User: The target is a cobalamin synthesis CobW-like protein from Kribbella.

Target sequence: MITTVDTGTMVDDLTGDQLIQERGVPTAAEDGRAIAEVIAHQLEHAQAIVLSSDDEAARALAHALNPQALVKTTPAGLLGVRLPAPDAEPGSIVAPLHDDGPVQTLIWQSDRPFHPERLYDALEDLVAGTARGRGTVWLATQPQNRLGWDSFGTNIAIGVLGRWLADLPVERWPSVGQAHQARSALEWHPEYGDRASYLSITGVGLNVRELRDRLDGCVLRADEPAGALTDPFAPYLEGSTAA

Starting minibinder: SEILEALRARIERRLEELEEEAEEREDPSEHDEYWRGFVEFIEFLLEEIKNNSFFLFPEDYLFLFD

A model of the two together, with the target as the first chain:
């Protein structure tokens, strides 16, 4: 897939909260998606990205969201190009090898679970000014469920990807995604198995230290009890409840 | 295949680390189910790599170089 992007609006579209319907773009009547989500998906699934101008921030964002894509300002030379199909597994992080110009990507990880109320209360701050967040979440109140983080600008979805390998019979382990399998093999914890949180969060002018500190503050501390916590995520995770 | 061989080597090293940790536990029954399941899983992955049946996207192995 080849996608074109208007660099004059790209940063605002990716970091904002505007819905596609509010832009006046002809869409299906039930299309309630955020513009940030639509544009991020177009960038992430593209094999080549053609920018309307040589804008540094736009180029850096395109590269950060899809490090494998060919990024150009002209469609010349794209005919006959064989490119791999980009397909990041849900729950995987995406980051460039290094930050580029005004665009930063935080890679964050924890081998302890999030405190559900602290994470829930921090979500707005965690996505403010960001373009894209991706990853895997371990919530203290959801020890069976491997959760996915998907944020687009100020919009965030946290939902069930499946169960942790540590909570599945061994016979089922080959049936999960190969990225999930590989990370589990490499990061297996003797007590928690594959339970872990890891995120990539990309934005323009991010205060990476402040964002890291805020995430660290959401992690359940060793002296905090896990058994009596209120889970504000549970209503949004209905597929995982015993109905 | 060079990426797969690096992955195999890292997985084998991880297995050795877990076996050492299990031998050092004062209560060997604790977490036995996870350890045994992990060993079986590692053996499965090593066989898939040997048979060249394993595929990773480039993003999936960034953590190998962190």
């Amino acid at each position: 897939m080849i996608t074109t992007v208007d660099t004059g609006t790209m940063v605002d579209d990716l970091t904002g909260d505007q819905l596609i319907q509010e832009r006046g773009v002809p869409t299906a009547a039930e299309d309630g998606r955020a513009i940030a989500e639509v544009i991020a998906h177009q960038l992430e699934h593209a094999q080549a990205i053609v920018l309307s101008s040589d804008d540094e921030a736009a180029r850096a964002l395109a590269h950060a969201l899809n490090p494998q894509a060919l990024v150009k300002t002209t469609p010349a030379g794209l005919l006959g190009v064989r490119l791999p199909a980009p397909d990041a597994e849900p729950g995987s992080i995406v980051a460039p090898l290094h930050d580029d110009g005004p665009v930063q990507t935080l890679i964050w990880q924890s081998d302890r679970p999030f405190h559900p109320e602290r994470l829930y209360d921090a979500l707005e701050d965690l996505v403010a000014g960001t373009a894209r967040g991706r990853g895997t979440v371990w919530l203290a109140t959801q020890p069976q469920n491997r959760l996915g983080w998907d944020s687009f600008g100020t919009n965030i979805a946290i939902g069930v990807l499946g169960r942790w390998l540590a909570d599945l019979p061994v016979e089922r382990w080959p049936s999960v995604g190969q990225a999930h399998q590989a990370r589990s093999a490499l990061e297996w914890h003797p007590e928690y198995g594959d339970r872990a949180s890891y995120l990539s969060i990309t934005g323009v002018g991010l205060n990476v230290r402040e964002l890291r500190d805020r995430l660290d503050g959401c992690v359940l501390r060793a002296d905090e009890p896990a058994g009596a916590l209120t889970d504000p995520f549970a209503p949004y995770l209905e597929g995982s409840t015993a109905a | 295949s060079e990426i797969l061989e690096a992955l195999r080597a890292r997985i084998e090293r991880r297995l050795e680390e877990l076996e050492e940790e299990a031998e050092e536990r004062e209560d060997p029954s604790e977490h036995d189910e996870y350890w045994r399941g992990f060993v079986e899983f590692i053996e499965f992955l090593l066989e898939e790599i040997k048979n060249n049946s394993f595929f990773l996207f480039p993003e999936d192995y960034l953590f190998l170089f962190d």

Advisor: Nothing here is measured in a lab; structures and outcomes alike are computed predictions.

User: Would G37->M/L45->S strengthen the binder's grip on the target?

Advisor: No, the predicted grip weakens. In the binder's second helix, G37 grazes target V170 and W173, while L45 rests against target Q181. The variant cannot be placed reliably. Methionine may crowd the interface, or serine may give up leucine's nonpolar packing.

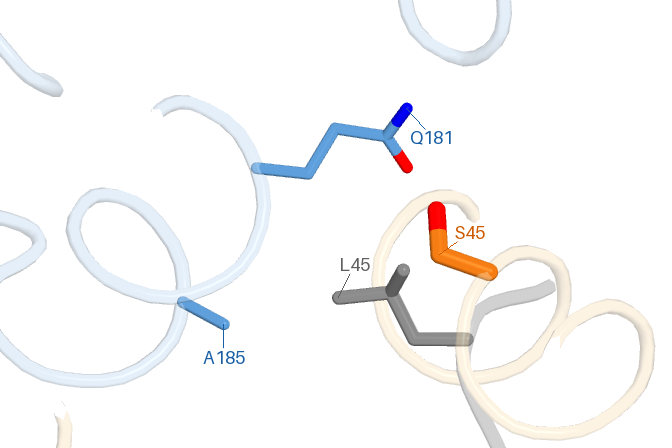
L45->S overlaid on the baseline pose near target Q181 and A185, with the old side chain gray, the new orange and target residues blue. Dashes in these pictures mark polar contacts in a single prediction; the discussion ignores those that don't recur across predictions.

User: Would L18->I/Y34->D be a stronger or weaker candidate?

Advisor: Neither; it is modelled as equivalent, so the baseline stays. Binder L18, in the first helix, meets target W188 and P190, and binder Y34, in the second, meets target A166. Neither new residue keeps a consistent contact, suggesting these are dispensable. Meanwhile, binder L7 shifts from target L186 to A182.

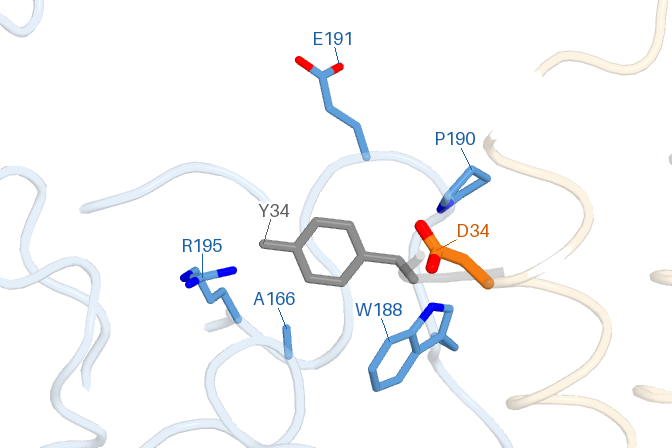
Y34->D beside target A166, W188 and P190.

User: Does H31->E/L45->P lose affinity?

Advisor: Yes, predicted affinity falls. The binder's loop residue H31 has no regular target partner, whereas L45 touches target Q181. No dependable binding arrangement emerges. Proline tends to disrupt helices, making it the likelier cause, though it is not tested alone.

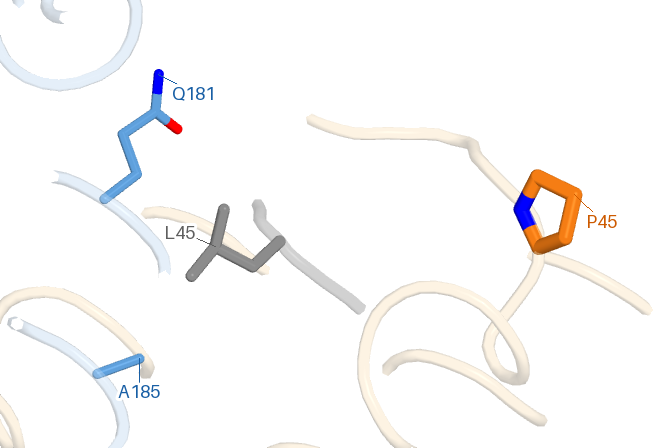
L45->P overlaid on the baseline pose near target Q181 and A185.

User: Can you tell me whether E40->D/F55->Y improves or worsens binding?

Advisor: Neither; the prediction looks neutral, and the variant is not kept. Shortening E40 in the binder's second helix removes a marginal contact with target V170. Binder loop residue 55 hydrogen-bonds to target Q178 through its backbone with either ring, which may explain the tolerance.

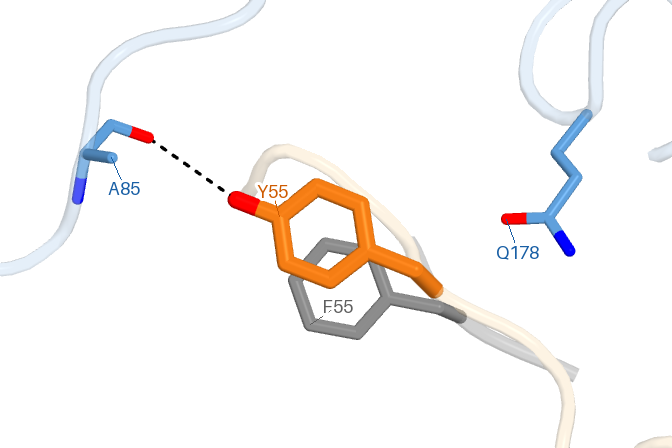
F55->Y beside target A85 and Q178.

User: Does R14->L/L45->F favour binding or disfavour it?

Advisor: It is predicted to disfavour it. R14, in the binder's first helix, lies against target L186 and hydrogen-bonds to the backbone of target W188. Leucine's side chain cannot make that bond, and phenylalanine may fit poorly beside target Q181. The variant's placement is uncertain, so both explanations are inferences.

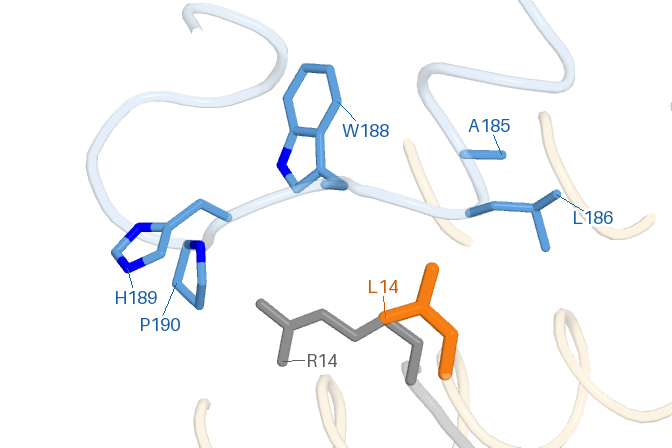
R14->L beside target L186 and W188.

User: Characterise the effect of R14->Y/F63->K.

Advisor: Unfavourable: modelled binding suffers. The binder gives up the arginine that reaches target W188, along with the third-helix ring lying against target R183. Lysine could be repelled by that positively charged target residue, but there is no trustworthy pose to confirm it.

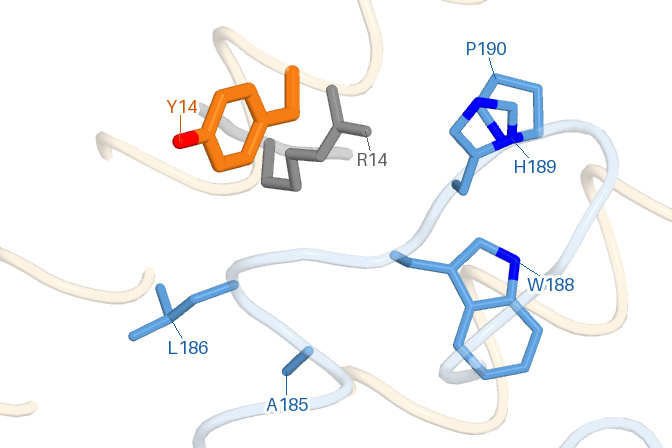
R14->Y overlaid on the baseline pose near target L186 and W188.

User: Would F41->Y/P58->Y strengthen the grip?

Advisor: No, a weaker grip is expected. Binder F41, in the second helix, nestles among target L165, W173, Q181 and A185, and binder P58, in the third, touches target Q68. The new contacts are unresolved. Burying a hydroxyl at 41 could be costly, as could the extra bulk at 58.

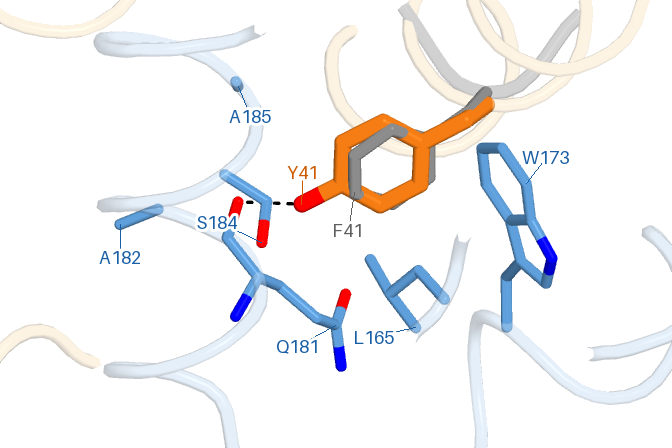
F41->Y among target L165, W173, Q181 and A185.

User: Would I11->Y/R14->Y make a stronger or weaker candidate?

Advisor: Weaker, the prediction suggests. I11, in the binder's first helix, sits against target A185 and L186. Tyrosine may be too large there, and replacing binder R14 probably sacrifices its bond to target W188. The variant has no convincing placement that could separate these possibilities.

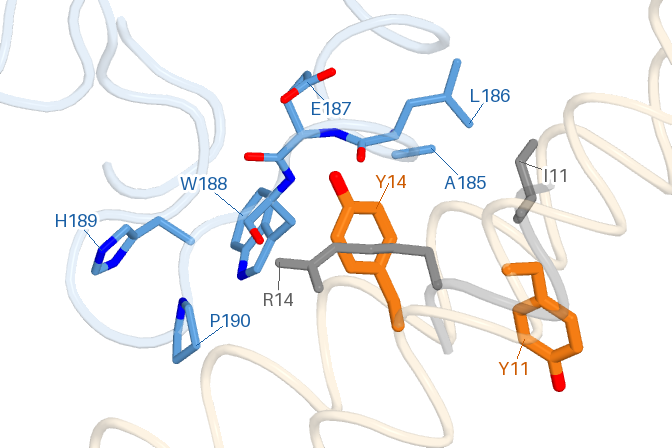
I11->Y/R14->Y overlaid on the baseline pose near target A185, L186 and W188.

User: Does S53->R/E59->G lose affinity?

Advisor: No, it makes a large predicted gain and becomes the baseline. Binder loop residue 53 keeps its backbone hydrogen bond to target Q178. In the third helix, E59 leans on target V94, whereas G59 only skims target I93, V94 and A95. Binder L7 and L56 gain contacts with target A182 and A179, respectively. Removing a charge beside a nonpolar stretch may help the binder settle, although arginine could also contribute.

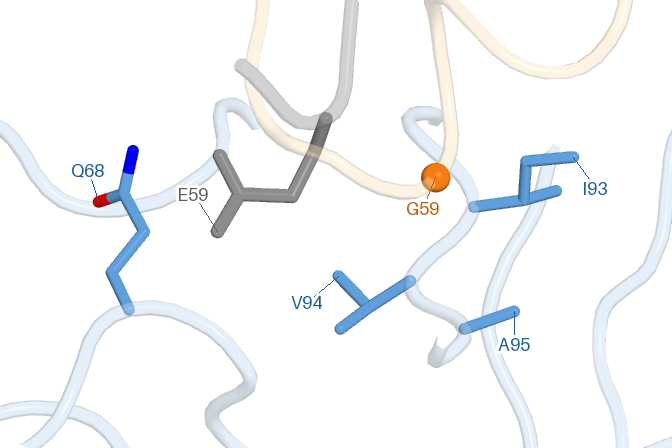
E59->G beside target I93, V94 and A95.

User: Does I11->Y/P58->A improve or worsen binding?

Advisor: It greatly worsens predicted binding. In the baseline, binder I11 meets target A185 and L186, and binder P58 meets target P67 and Q68. The variant cannot be positioned with confidence. Tyrosine at 11 again accompanies a loss, hinting at crowding, but alanine may share the blame.

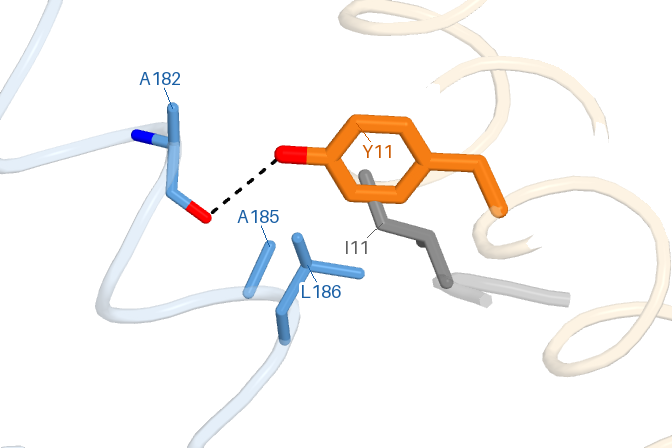
I11->Y beside target A182, A185 and L186.

User: Does Y34->F/D66->I favour binding or disfavour it?

Advisor: Neither, as modelled, so the baseline stands. The binder's ring at 34 moves from target V170 to W188. Its terminal D66 has no lasting contact, and I66 only brushes target I107. Binder F63 trades target L186 for I93. These exchanges may simply balance out.

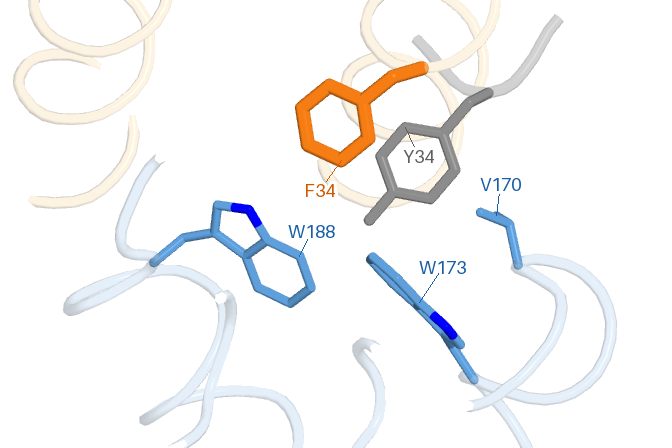
Y34->F beside target V170, W173 and W188.

User: How would you characterise F38->Y/F44->I?

Advisor: Strongly unfavourable: computed binding drops sharply. In the binder's second helix, F38 contacts target W173 and W188. Y38 keeps the latter and hydrogen-bonds to the backbone of target A185. Binder F44 rests on target P174, a contact I44 loses. The new bond apparently cannot offset the lost aromatic packing, though neither replacement is isolated.

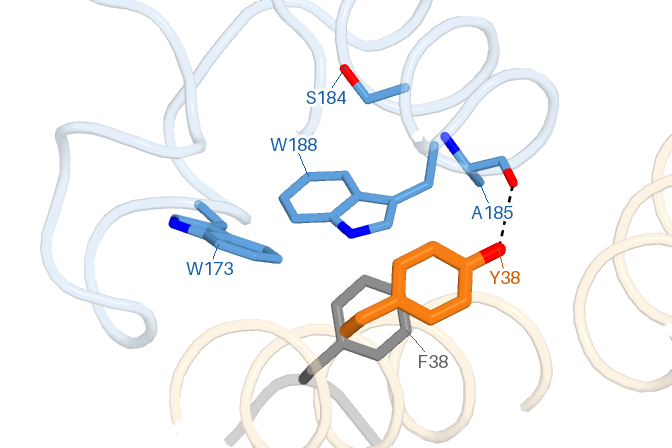
F38->Y beside target W173, A185 and W188.

User: Would F44->W/P58->D strengthen the grip?

Advisor: Yes, predicted binding strengthens, and both replacements join the baseline. Binder W44 retains target P174 and also reaches Q181. Binder D58 keeps proline's contact with target Q68 but not P67, and binder D60 loses target A179. The broader ring plausibly helps by covering more surface, but its effect cannot be separated from aspartate's.

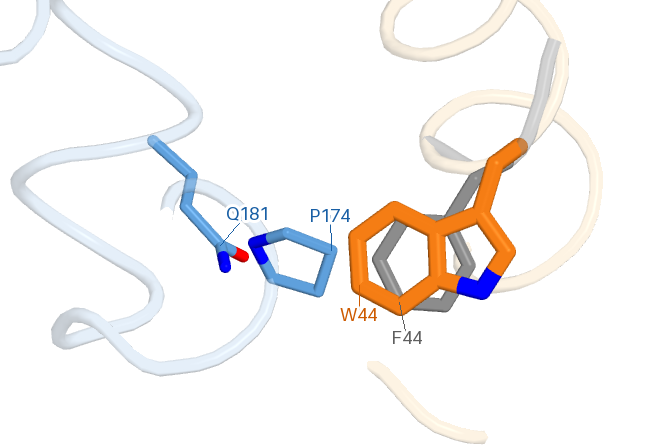
F44->W beside target P174 and Q181.

User: Would L45->T/R53->T be a stronger or weaker candidate?

Advisor: Much weaker, by prediction, so the baseline is unchanged. Binder L45 lies against target Q181, and the backbone of binder R53 hydrogen-bonds to target Q178. Where the variant would sit is unclear. Threonine is smaller, more polar and less suited to a helix than leucine. Every replacement tried at 45 accompanies a loss, suggesting that leucine matters, though losing arginine may also hurt.

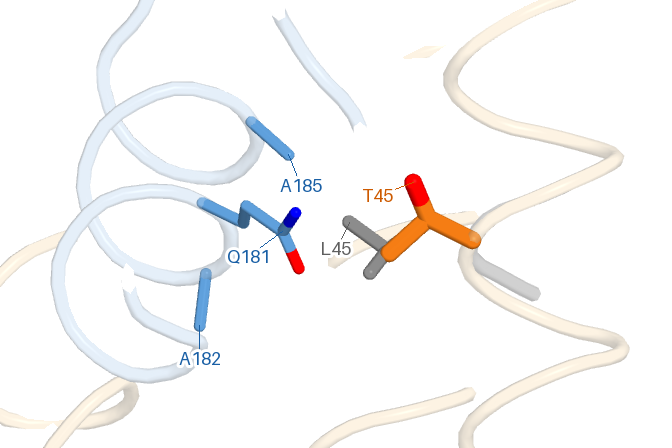
L45->T overlaid on the baseline pose near target Q181, A182 and A185.

User: Does F54->M/F55->H lose affinity?

Advisor: No, it gains predicted affinity and becomes the baseline. In the binder's loop, F54 touches target Q178 and A182, while M54 touches only Q178. Binder H55 preserves the backbone bond to that same glutamine. Binder D60 gains target S92, and binder R14 loses its packing against target L186. These contacts do not clearly explain the gain.

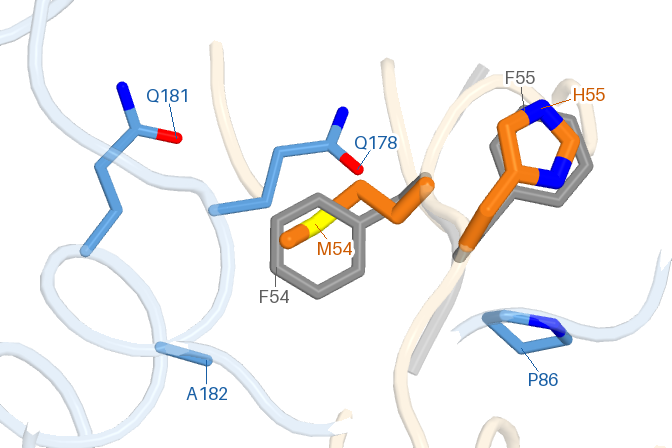
F54->M/F55->H beside target P86, Q178, Q181 and A182.

User: Which design comes out best overall?

Advisor: The one carrying F44->W/S53->R/F54->M/F55->H/P58->D/E59->G. It is predicted to bind far better than the start, with a confidently modelled interface.

Its sequence: SEILEALRARIERRLEELEEEAEEREDPSEHDEYWRGFVEFIEWLLEEIKNNRMHLFDGDYLFLFD

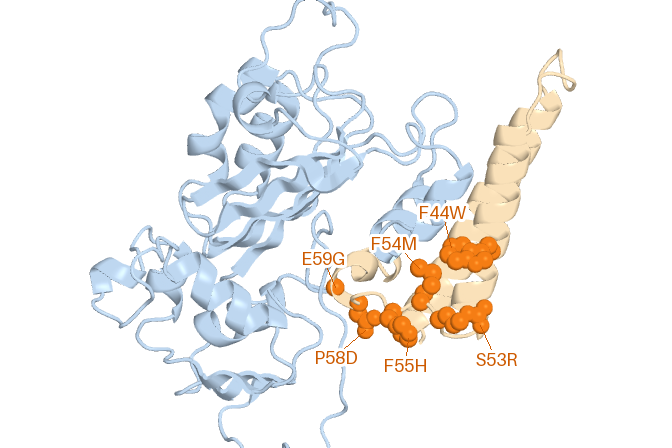
The final complex, with the target pale blue, the binder pale orange and side chains that differ from the start as orange spheres.

User: What does this target want from a binder?

Advisor: The predictions favour a largely nonpolar face against the target's surface from W173 to W188. On the binder, that means aliphatic I11 and L45, phenylalanines at 38 and 41, and a broad aromatic at 44 over target P174. Binder R14 adds a hydrogen bond to the backbone of target W188.

The binder's loop holds target Q178 through backbone atoms at 53 and 55, with R53, M54 and H55 the best combination seen. In its third helix, the preferred design has D58 against target Q68, tiny G59 bonding backbone to backbone with target A95, and acidic D60 hydrogen-bonding to target S92 and forming a salt bridge with target R183, which binder F63 also touches. Binder positions 18, 34, 40 and 66 appear more tolerant.

The predictions discourage tyrosine at binder positions 11, 38 or 41, isoleucine at 44, lysine at 63, and the replacements tried for R14 and L45. Every replacement comes paired with another, so each single-position preference remains an inference.